The target is the extracellular solute-binding protein, family 3, from Microbacterium.

Target sequence: MSRRARAAAAASLIVGLGLSGCGVRPADADSTLERIAEGGVLRVGVTENPPWTELGDKPSGTEVALVEEYAAGHGADVRWREGTEEVLVDALHAGELDIVVGGLTDTTPWVDKAAVSDVYREVTRASGETEKHVMLTRAGENGFLMDLEVFLREEGRR

Starting binder, a minibinder of 64 residues: SEDEVIDFLMSLFTEPGGATPENWDKQKNKVVELIKKEKDPETKETMIKFLIKYFPNSVELLFQ

Modelled complex:
């Protein structure tokens, strides 16, 4: 969007937002961050990809541990849904999940159905091949995405 | 550098209680003001990209 187009849109939006936004902050559509911050449930889709995610009686793996740690920081419970990547991404897109994990990488094809986090970890395989790991969130839940990425950057700090 | 700018902006949200709606709005408004006052073009561009990514509904505040 050009700067001139933004300026014109901003003037129109300011008039409309001023009427609807006086005394009330703009918010994300589903308020995922607010729900989780109030000690709610984090709904997580998890697909099998050891050692990052292992399915079984309970999900496990390094990425599962990260998600549990993130949720614990908010006092939120984690509710897991196991499935294939495509099924979980469809559920995420439909608003049934908040996050999808499973050792996903920056080459993920799901950019039309999900928001993709920044790369939070680089892993070099024994073959010498580097994987850049990401998580998927609901598109439009930008506050939630930001909060998750803050956590992930802190965990990835050297 | 760009990573240093991003780390700084994100640090505004990492304190205990940083994920609360009130703190979120307060720090977002601070980011908008920092952008308006920033004189270095590269730093300003990085901050604008940050705002667009995480607070797209607040981008128009830059033109007030």
């Amino acid at each position: 969007m050009s700067r001139r187009a933004r300026a014109a849109a901003a003037a129109s939006l300011i008039v409309g937002l001023g009427l609807s936004g006086c005394g009330v902050r703009p918010a994300d559509a589903d308020s995922t961050l607010e729900r989780i911050a109030e000690g709610g449930v984090l709904r997580v889709g998890v697909t099998e990809n050891p050692p990052w995610t292992e399915l079984g009686d309970k999900p496990s793996g390094t990425e599962v541990a990260l998600v549990e740690e993130y949720a614990a920081g908010h006092g939120a419970d984690v509710r897991w849904r196991e499935g294939t990547e495509e099924v979980l991404v469809d559920a995420l897109h439909a608003g049934e999940l908040d996050i999808v994990v499973g050792g996903l990488t920056d080459t993920t094809p799901w950019v039309d159905k999900a928001a993709v986090s920044d790369v939070y970890r680089e892993v070099t395989r024994a073959s010498g091949e580097t994987e850049k790991h990401v998580m998927l969130t609901r598109a439009g839940e930008n506050g939630f995405l930001m909060d998750l990425e803050v956590f992930l950057r802190e965990e990835g700090r050297r | 550098s760009e990573d240093e700018v991003i780390d700084f902006l994100m640090s505004l949200f990492t304190e205990p209680g940083g994920a609360t709606p009130e703190n979120w709005d307060k720090q977002k408004n601070k980011v908008v003001e920092l952008i308006k006052k920033e004189k270095d073009p590269e730093t300003k561009e990085t901050m604008i990209k940050f705002l667009i990514k995480y607070f797209p509904n607040s981008v128009e505040l830059l033109f007030q």

The structures and the effects of the mutations described here were all computed, with binding judged from modelled interfaces, and none of it was measured by experiment.

The first variant carried D25N. Asp25 sat on the binder's second helix, where it only grazed the target's Pro26. With D25N in place, the target was predicted to be engaged about as well as by the reference, which at this point was the starting binder, so the reference stayed as it was. Asn25 had no lasting contact with the target, and the binder settled in a slightly different position. The swap removed a negative charge, but the original side chain had so little to do at the interface that there was probably little to lose.

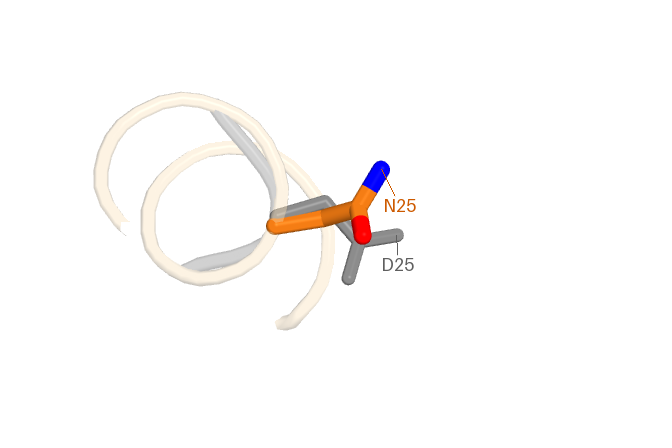
D25N, with the old side chain in gray and the new one in orange; no target residue, which would be blue, lies close enough to be drawn. Here and below, any dashes link polar atoms that lie close in one sampled model; the description keeps to bonds found in a majority of the models.

The next variant combined F13A and P21E. Phe13, on the binder's first helix, lay against the target's Met146, while Pro21, in the loop before the second helix, rested on the target's Arg25. According to the prediction, the F13A/P21E variant bound the target worse than the reference, which was therefore kept. The model gave no dependable placement for the altered binder, so its new contacts cannot be read. Ala13 is much smaller than phenylalanine and would be expected to cover less of Met146, but the two mutations were made together and their effects cannot be separated.

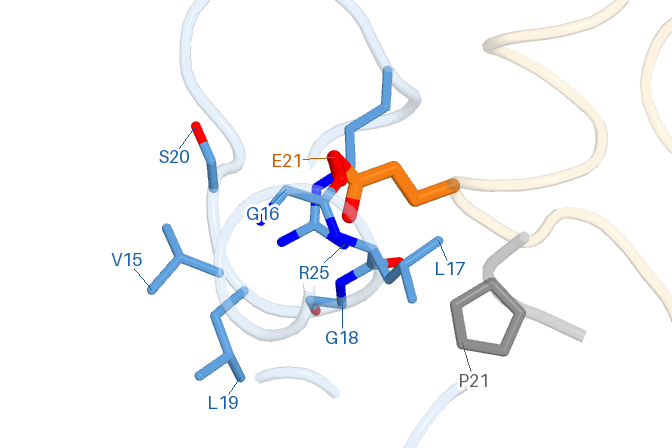
P21E, shown with the target's Val15, Gly16, Leu17, Gly18, Leu19, Ser20 and Arg25.

Two mutations on the third helix followed, F50K and K53V. Phe50 packed against the target's Met146, and Lys53 formed salt bridges with two acidic target residues, Asp118 and Glu149. Introduce F50K and K53V together, and what the model returned was a decline in predicted binding; the reference did not change. Again no reliable arrangement emerged for the new side chains. The pair placed a charge where a nonpolar ring had met methionine, and a nonpolar side chain where a positive charge had met two negative ones. Either exchange could plausibly have hurt, and this variant does not say which did.

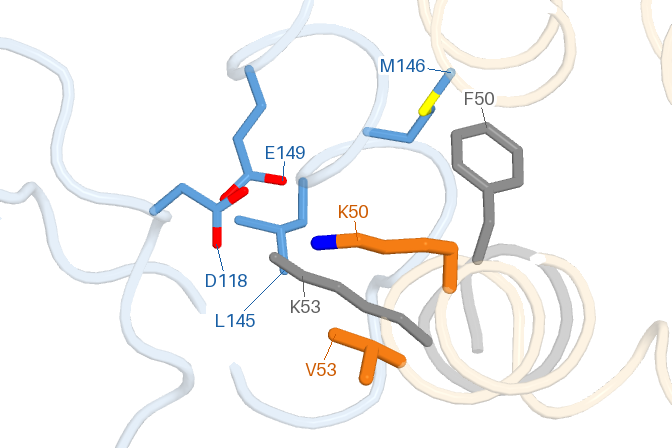
F50K and K53V, shown with the target's Asp118, Leu145, Met146 and Glu149.

The next variant joined two loop mutations, A19V and N57H. Ala19 lay in the loop between the first and second helices and made only slight contact with the target's Leu33, His74 and Asp147. Asn57, in the loop after the third helix, had no lasting contact. Together, A19V and N57H improved predicted binding, and by a large margin, so the variant carrying both became the new reference. Val19 now packed against Leu33, Met146 and Asp147, and its backbone hydrogen-bonded to Asp147. His57 still had no steady partner. The binder also shifted, and on its first helix Asp3 gained a salt bridge and a backbone hydrogen bond to the target's Arg153, against which Ile6 now packed. Valine's larger nonpolar side chain probably filled space that alanine had left open, though the share owed to each mutation is unknown.

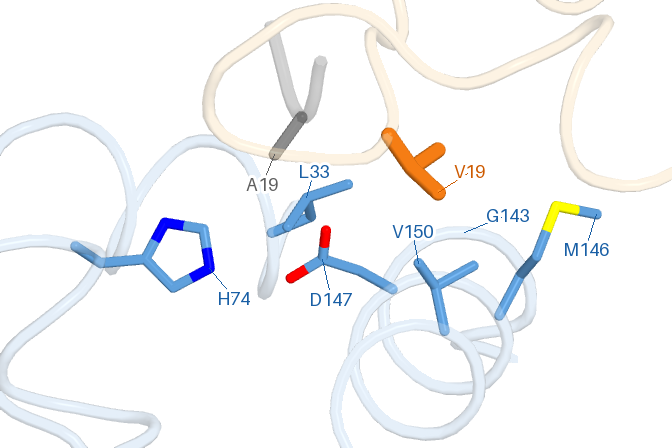
A19V, shown with the target's Leu33, His74, Gly143, Met146, Asp147 and Val150.

Attention then moved to the third helix with Y54K. In the reference, Tyr54 packed against the target's Leu145 and Met146, hydrogen-bonded to Glu149, and made a backbone hydrogen bond to Asn142. With Y54K, the predicted hold of the binder on the target loosened greatly, and the reference was retained. Lys54 did form salt bridges with Asp118 and Glu149, but the neighboring Lys53 lost its own link to Glu149 as the binder shifted, and Met10 came to rest on that same glutamate. The new charge pairing thus partly duplicated an existing one, and it probably could not make up for the lost aromatic packing.

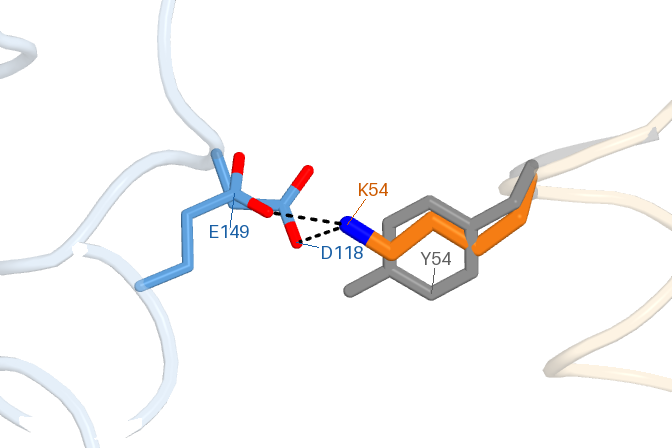
Y54K, shown with the target's Asp118 and Glu149.

The same position was then tried with the other long, positively charged side chain, Y54R. The residue being replaced was again Tyr54, with its packing on Leu145 and Met146 and its hydrogen bonds to Asn142 and Glu149. With Y54R in place, the target was predicted to be engaged far worse than by the reference, which stood. No trustworthy placement of Arg54 was obtained, so its contacts cannot be described. The result nonetheless agrees with that for lysine: a positive charge near Glu149 did not appear to substitute for the tyrosine ring.

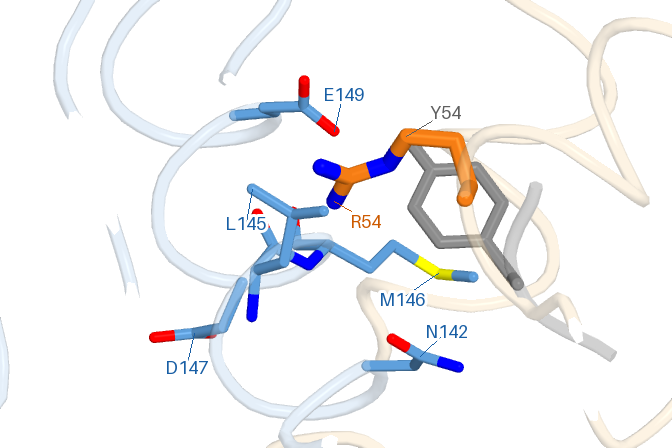
Y54R, shown with the target's Asn142, Leu145, Met146, Asp147 and Glu149.

S58D altered the loop after the third helix. Ser58 had no steady contact with the target. According to the prediction, the S58D variant bound the target better than the reference, and it became the new reference, now carrying A19V, N57H and S58D. Asp58 had no steady contact either. The mutation added a negative charge, but the modelled contacts do not explain why that should have helped.

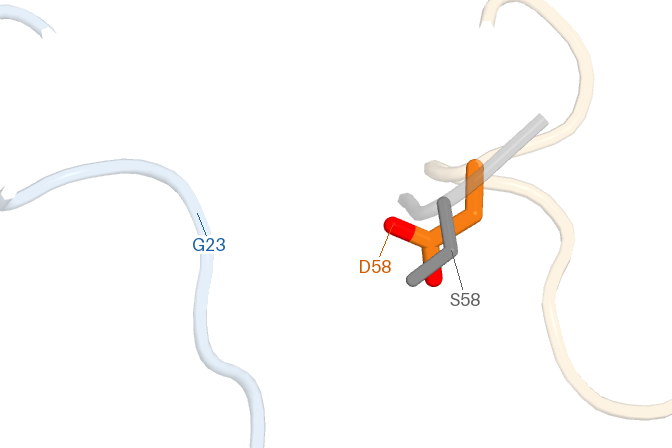
S58D, shown with the target's Gly23.

Two nonpolar residues of the first helix were changed next, by I6T and F13L. Ile6 packed against the target's Arg153, and Phe13 against Met146. Introduce I6T and F13L together, and what resulted was a large predicted decline in binding, leaving the reference in place. The model gave no clear position for either new side chain. Threonine is more polar than isoleucine, and leucine lacks the aromatic ring of phenylalanine, so both changes may have weakened nonpolar contact; the pair alone cannot apportion the loss.

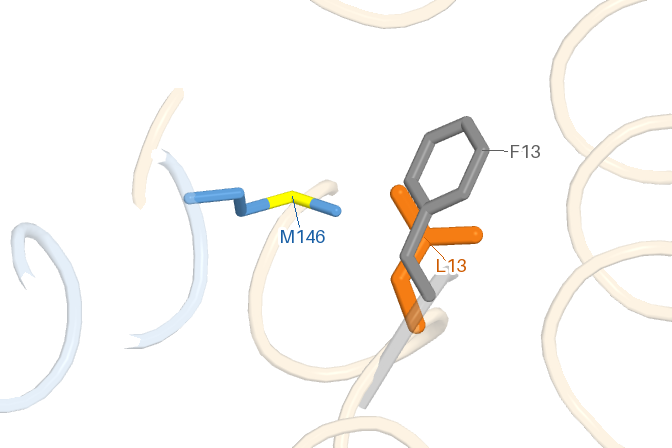
F13L, shown with the target's Met146.

The next variant paired G17E with Y54N. Gly17, in the loop after the first helix, just brushed the target's His74, while Tyr54 held its usual place against Leu145, Met146 and Glu149. G17E and Y54N together greatly weakened predicted binding, and the reference was kept. Asn54 retained the backbone hydrogen bond to Asn142 and some packing on Met146, but the contacts with Leu145 and Glu149 were gone. Glu17 found no steady contact, and as the binder shifted, Val19 lost its packing on Met146 and its backbone hydrogen bond to Asp147. Asparagine is smaller than tyrosine and has no ring, which probably accounts for some of the loss, though G17E may have contributed.

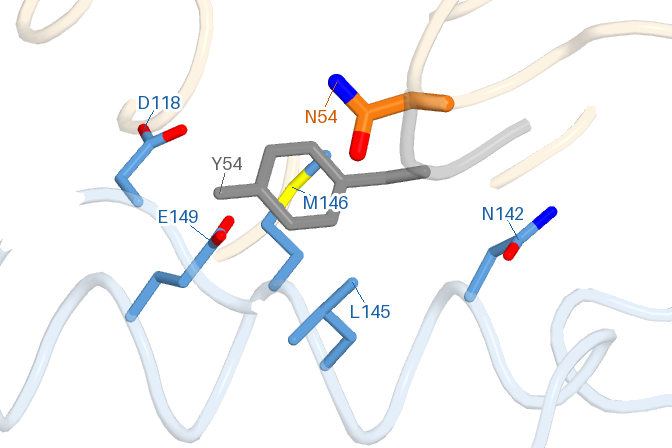
Y54N, shown with the target's Asp118, Asn142, Leu145, Met146 and Glu149.

D7E exchanged one acidic side chain for another. Asp7, on the first helix, formed salt bridges with the target's Arg153 and Arg157. With D7E, the hold of the binder on the target was predicted to be essentially unchanged, so the reference remained. Glu7 kept both salt bridges, although Asp3 lost its backbone hydrogen bond to Arg153. The preserved negative charge probably explains why the longer side chain served about equally well.

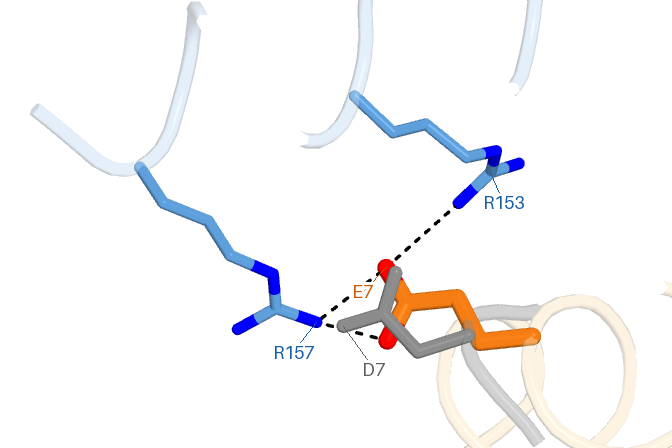
D7E, shown with the target's Arg153 and Arg157.

F13L was then tested by itself. Phe13 still packed against Met146. With F13L in place, the target was predicted to be engaged far worse than by the reference, which was not replaced. Leu13 also packed on Met146, so the contact survived in name, but Val19 lost its backbone hydrogen bond to Asp147. Leucine probably offered the methionine a poorer surface than the larger aromatic ring. This single mutation also shows that F13L was enough to cause a large predicted loss without I6T.

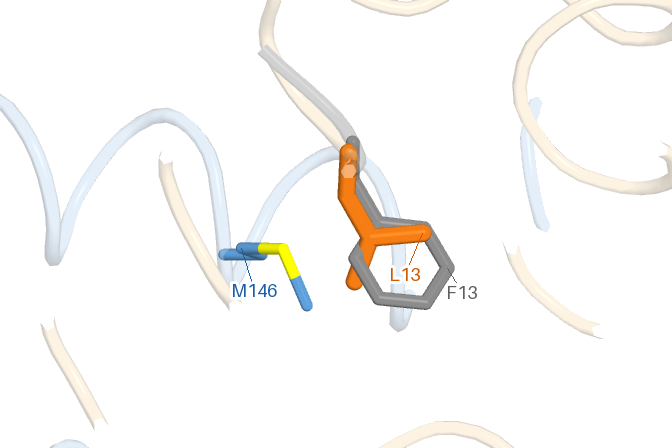
F13L as a single mutation, shown with the target's Met146.

V19F enlarged the side chain at position 19. Val19 packed against Leu33, Met146 and Asp147 and hydrogen-bonded to Asp147 through its backbone. According to the prediction, the V19F variant bound the target far worse than the reference, and it was set aside. Phe19 kept the packing and added Gly143, and Thr14 gained contact with Val150, but the backbone hydrogen bond disappeared and His57 lost its packing on Arg25. The phenylalanine was probably too bulky to fit here without disturbing its surroundings.

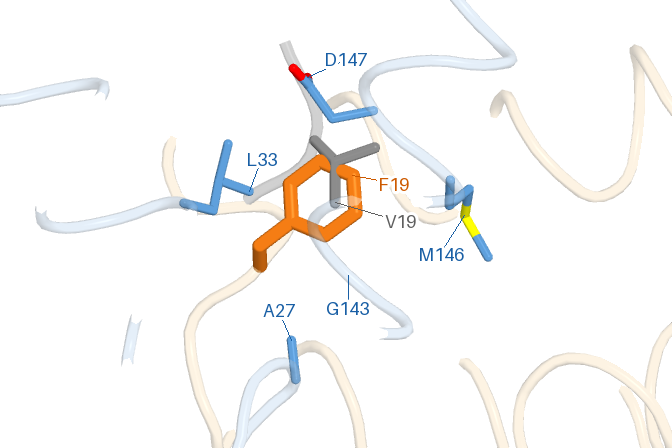
V19F, shown with the target's Ala27, Leu33, Gly143, Met146 and Asp147.

Position 19 was changed again, in the pair V19N and W24F. Val19 made the contacts just described, and Trp24, on the second helix, packed against Ala27, Asn142, Gly143 and Met146. Introduce V19N and W24F, and what followed was a large predicted decline in binding; the reference held. Asn19 made only glancing contacts, while Phe24 kept Gly143 and Met146, gained Leu33, and lost Ala27 and Asn142. The binder shifted, and the contacts of Asp3's backbone and Ile6 with Arg153 were lost, though Thr14 and Tyr54 gained packing on Val150 and Glu149. A polar side chain at 19 and a smaller ring at 24 both probably reduced nonpolar contact, but their effects remain entangled.

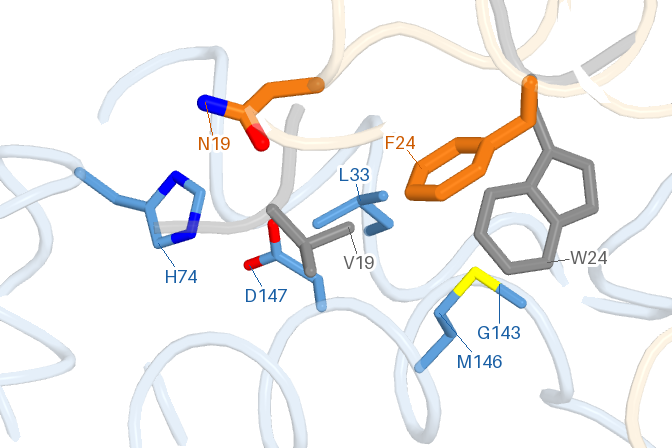
V19N and W24F, shown with the target's Leu33, His74, Gly143, Met146 and Asp147.

N29L lay farther along the second helix, where Asn29 had no steady contact with the target. N29L had about no effect on predicted binding, and the reference was unchanged. Leu29 made no steady contact either, so a change from polar to nonpolar probably mattered little at a position that did not meet the target.

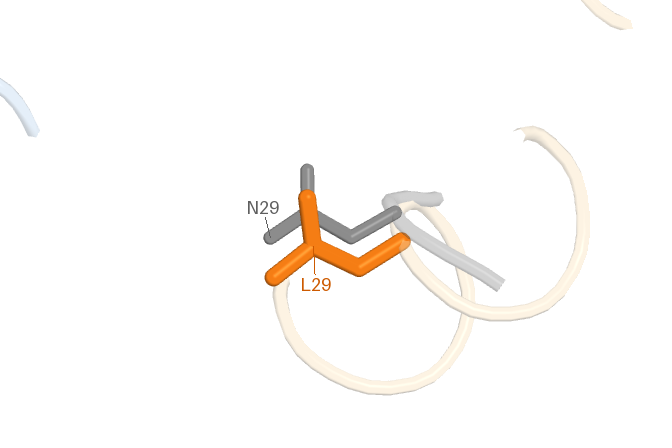
N29L, with no target residue close enough to be drawn.

F50Y returned to the third helix, where Phe50 packed against Met146. With F50Y, the predicted hold of the binder on the target loosened, and the reference was kept. Tyr50 still packed on the methionine. The ring was preserved and only a hydroxyl group was added, so the likeliest cause is that a polar group was unwelcome in this nonpolar spot.

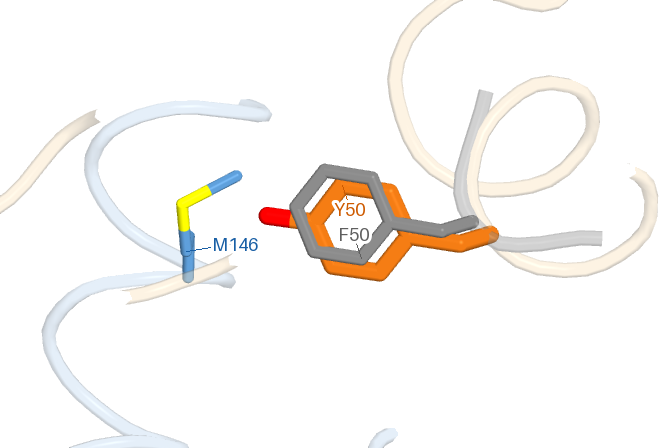
F50Y, shown with the target's Met146.

D7S was combined with D25S. Asp7 formed its salt bridges with Arg153 and Arg157, while Asp25 made only slight contact with the target's Val24. With D7S and D25S in place, the target was predicted to be engaged far worse than by the reference, which stayed. Ser7 kept a hydrogen bond to Arg153 but no salt bridge, Ser25 had no steady contact, and the binder shifted. Losing the negative charge at position 7 is the more likely cause, since D25N had made little difference in the starting binder, but the pair does not prove it.

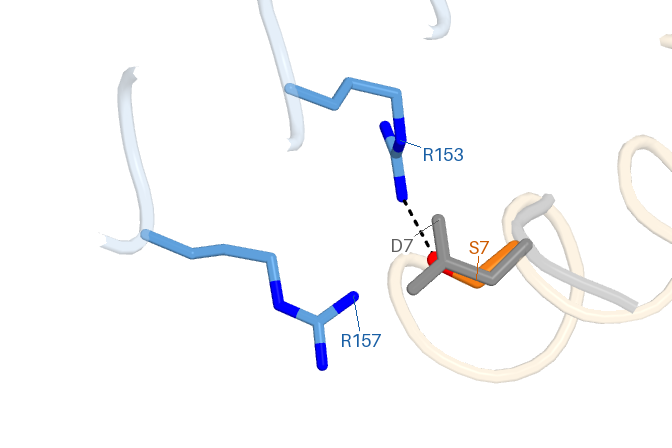
D7S, shown with the target's Arg153 and Arg157.

The best design overall was therefore the reference carrying A19V, N57H and S58D, predicted to bind far better than the starting binder.

Final binder: SEDEVIDFLMSLFTEPGGVTPENWDKQKNKVVELIKKEKDPETKETMIKFLIKYFPHDVELLFQ

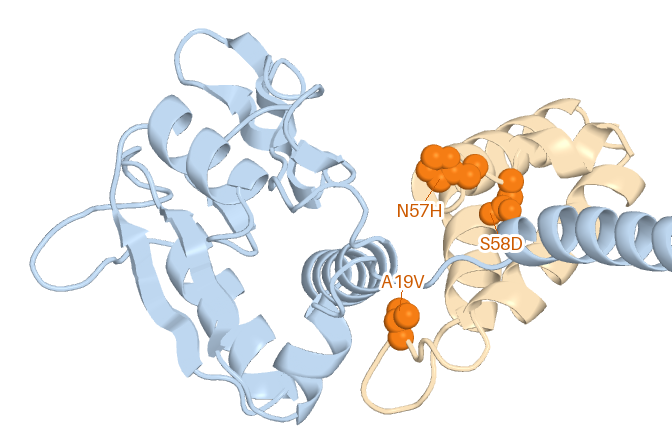
The whole final complex, with the target in pale blue, the binder in pale orange, and the side chains that differ from the start as orange spheres.

Taken together, the predictions favor a binder that surrounds the target's Met146 with nonpolar side chains and meets the charged residues around it with opposite charges. Position 13 calls for phenylalanine, since leucine alone was far worse. Position 50 also favors phenylalanine over tyrosine. Position 54 needs tyrosine, which combines a ring with a hydrogen bond to Glu149; lysine and arginine each failed badly in its place, and asparagine did so alongside G17E. Position 19 suits a mid-sized nonpolar side chain: valine was favored, phenylalanine was far worse, and asparagine fared badly in a pair. Tryptophan at 24 appears useful, but was tested only together with V19N.

At position 7 an acid is favored opposite Arg153 and Arg157, and aspartate and glutamate served equally well. Lys53 faces Asp118 and Glu149 and seems worth keeping, though its replacement was tried only together with F50K. Positions 25 and 29 tolerated the single changes tried, while the benefit of Asp58 remains unexplained. What the predictions advise against is putting charge or extra polarity where the binder meets Met146, trimming its aromatic rings, or overfilling the space around position 19.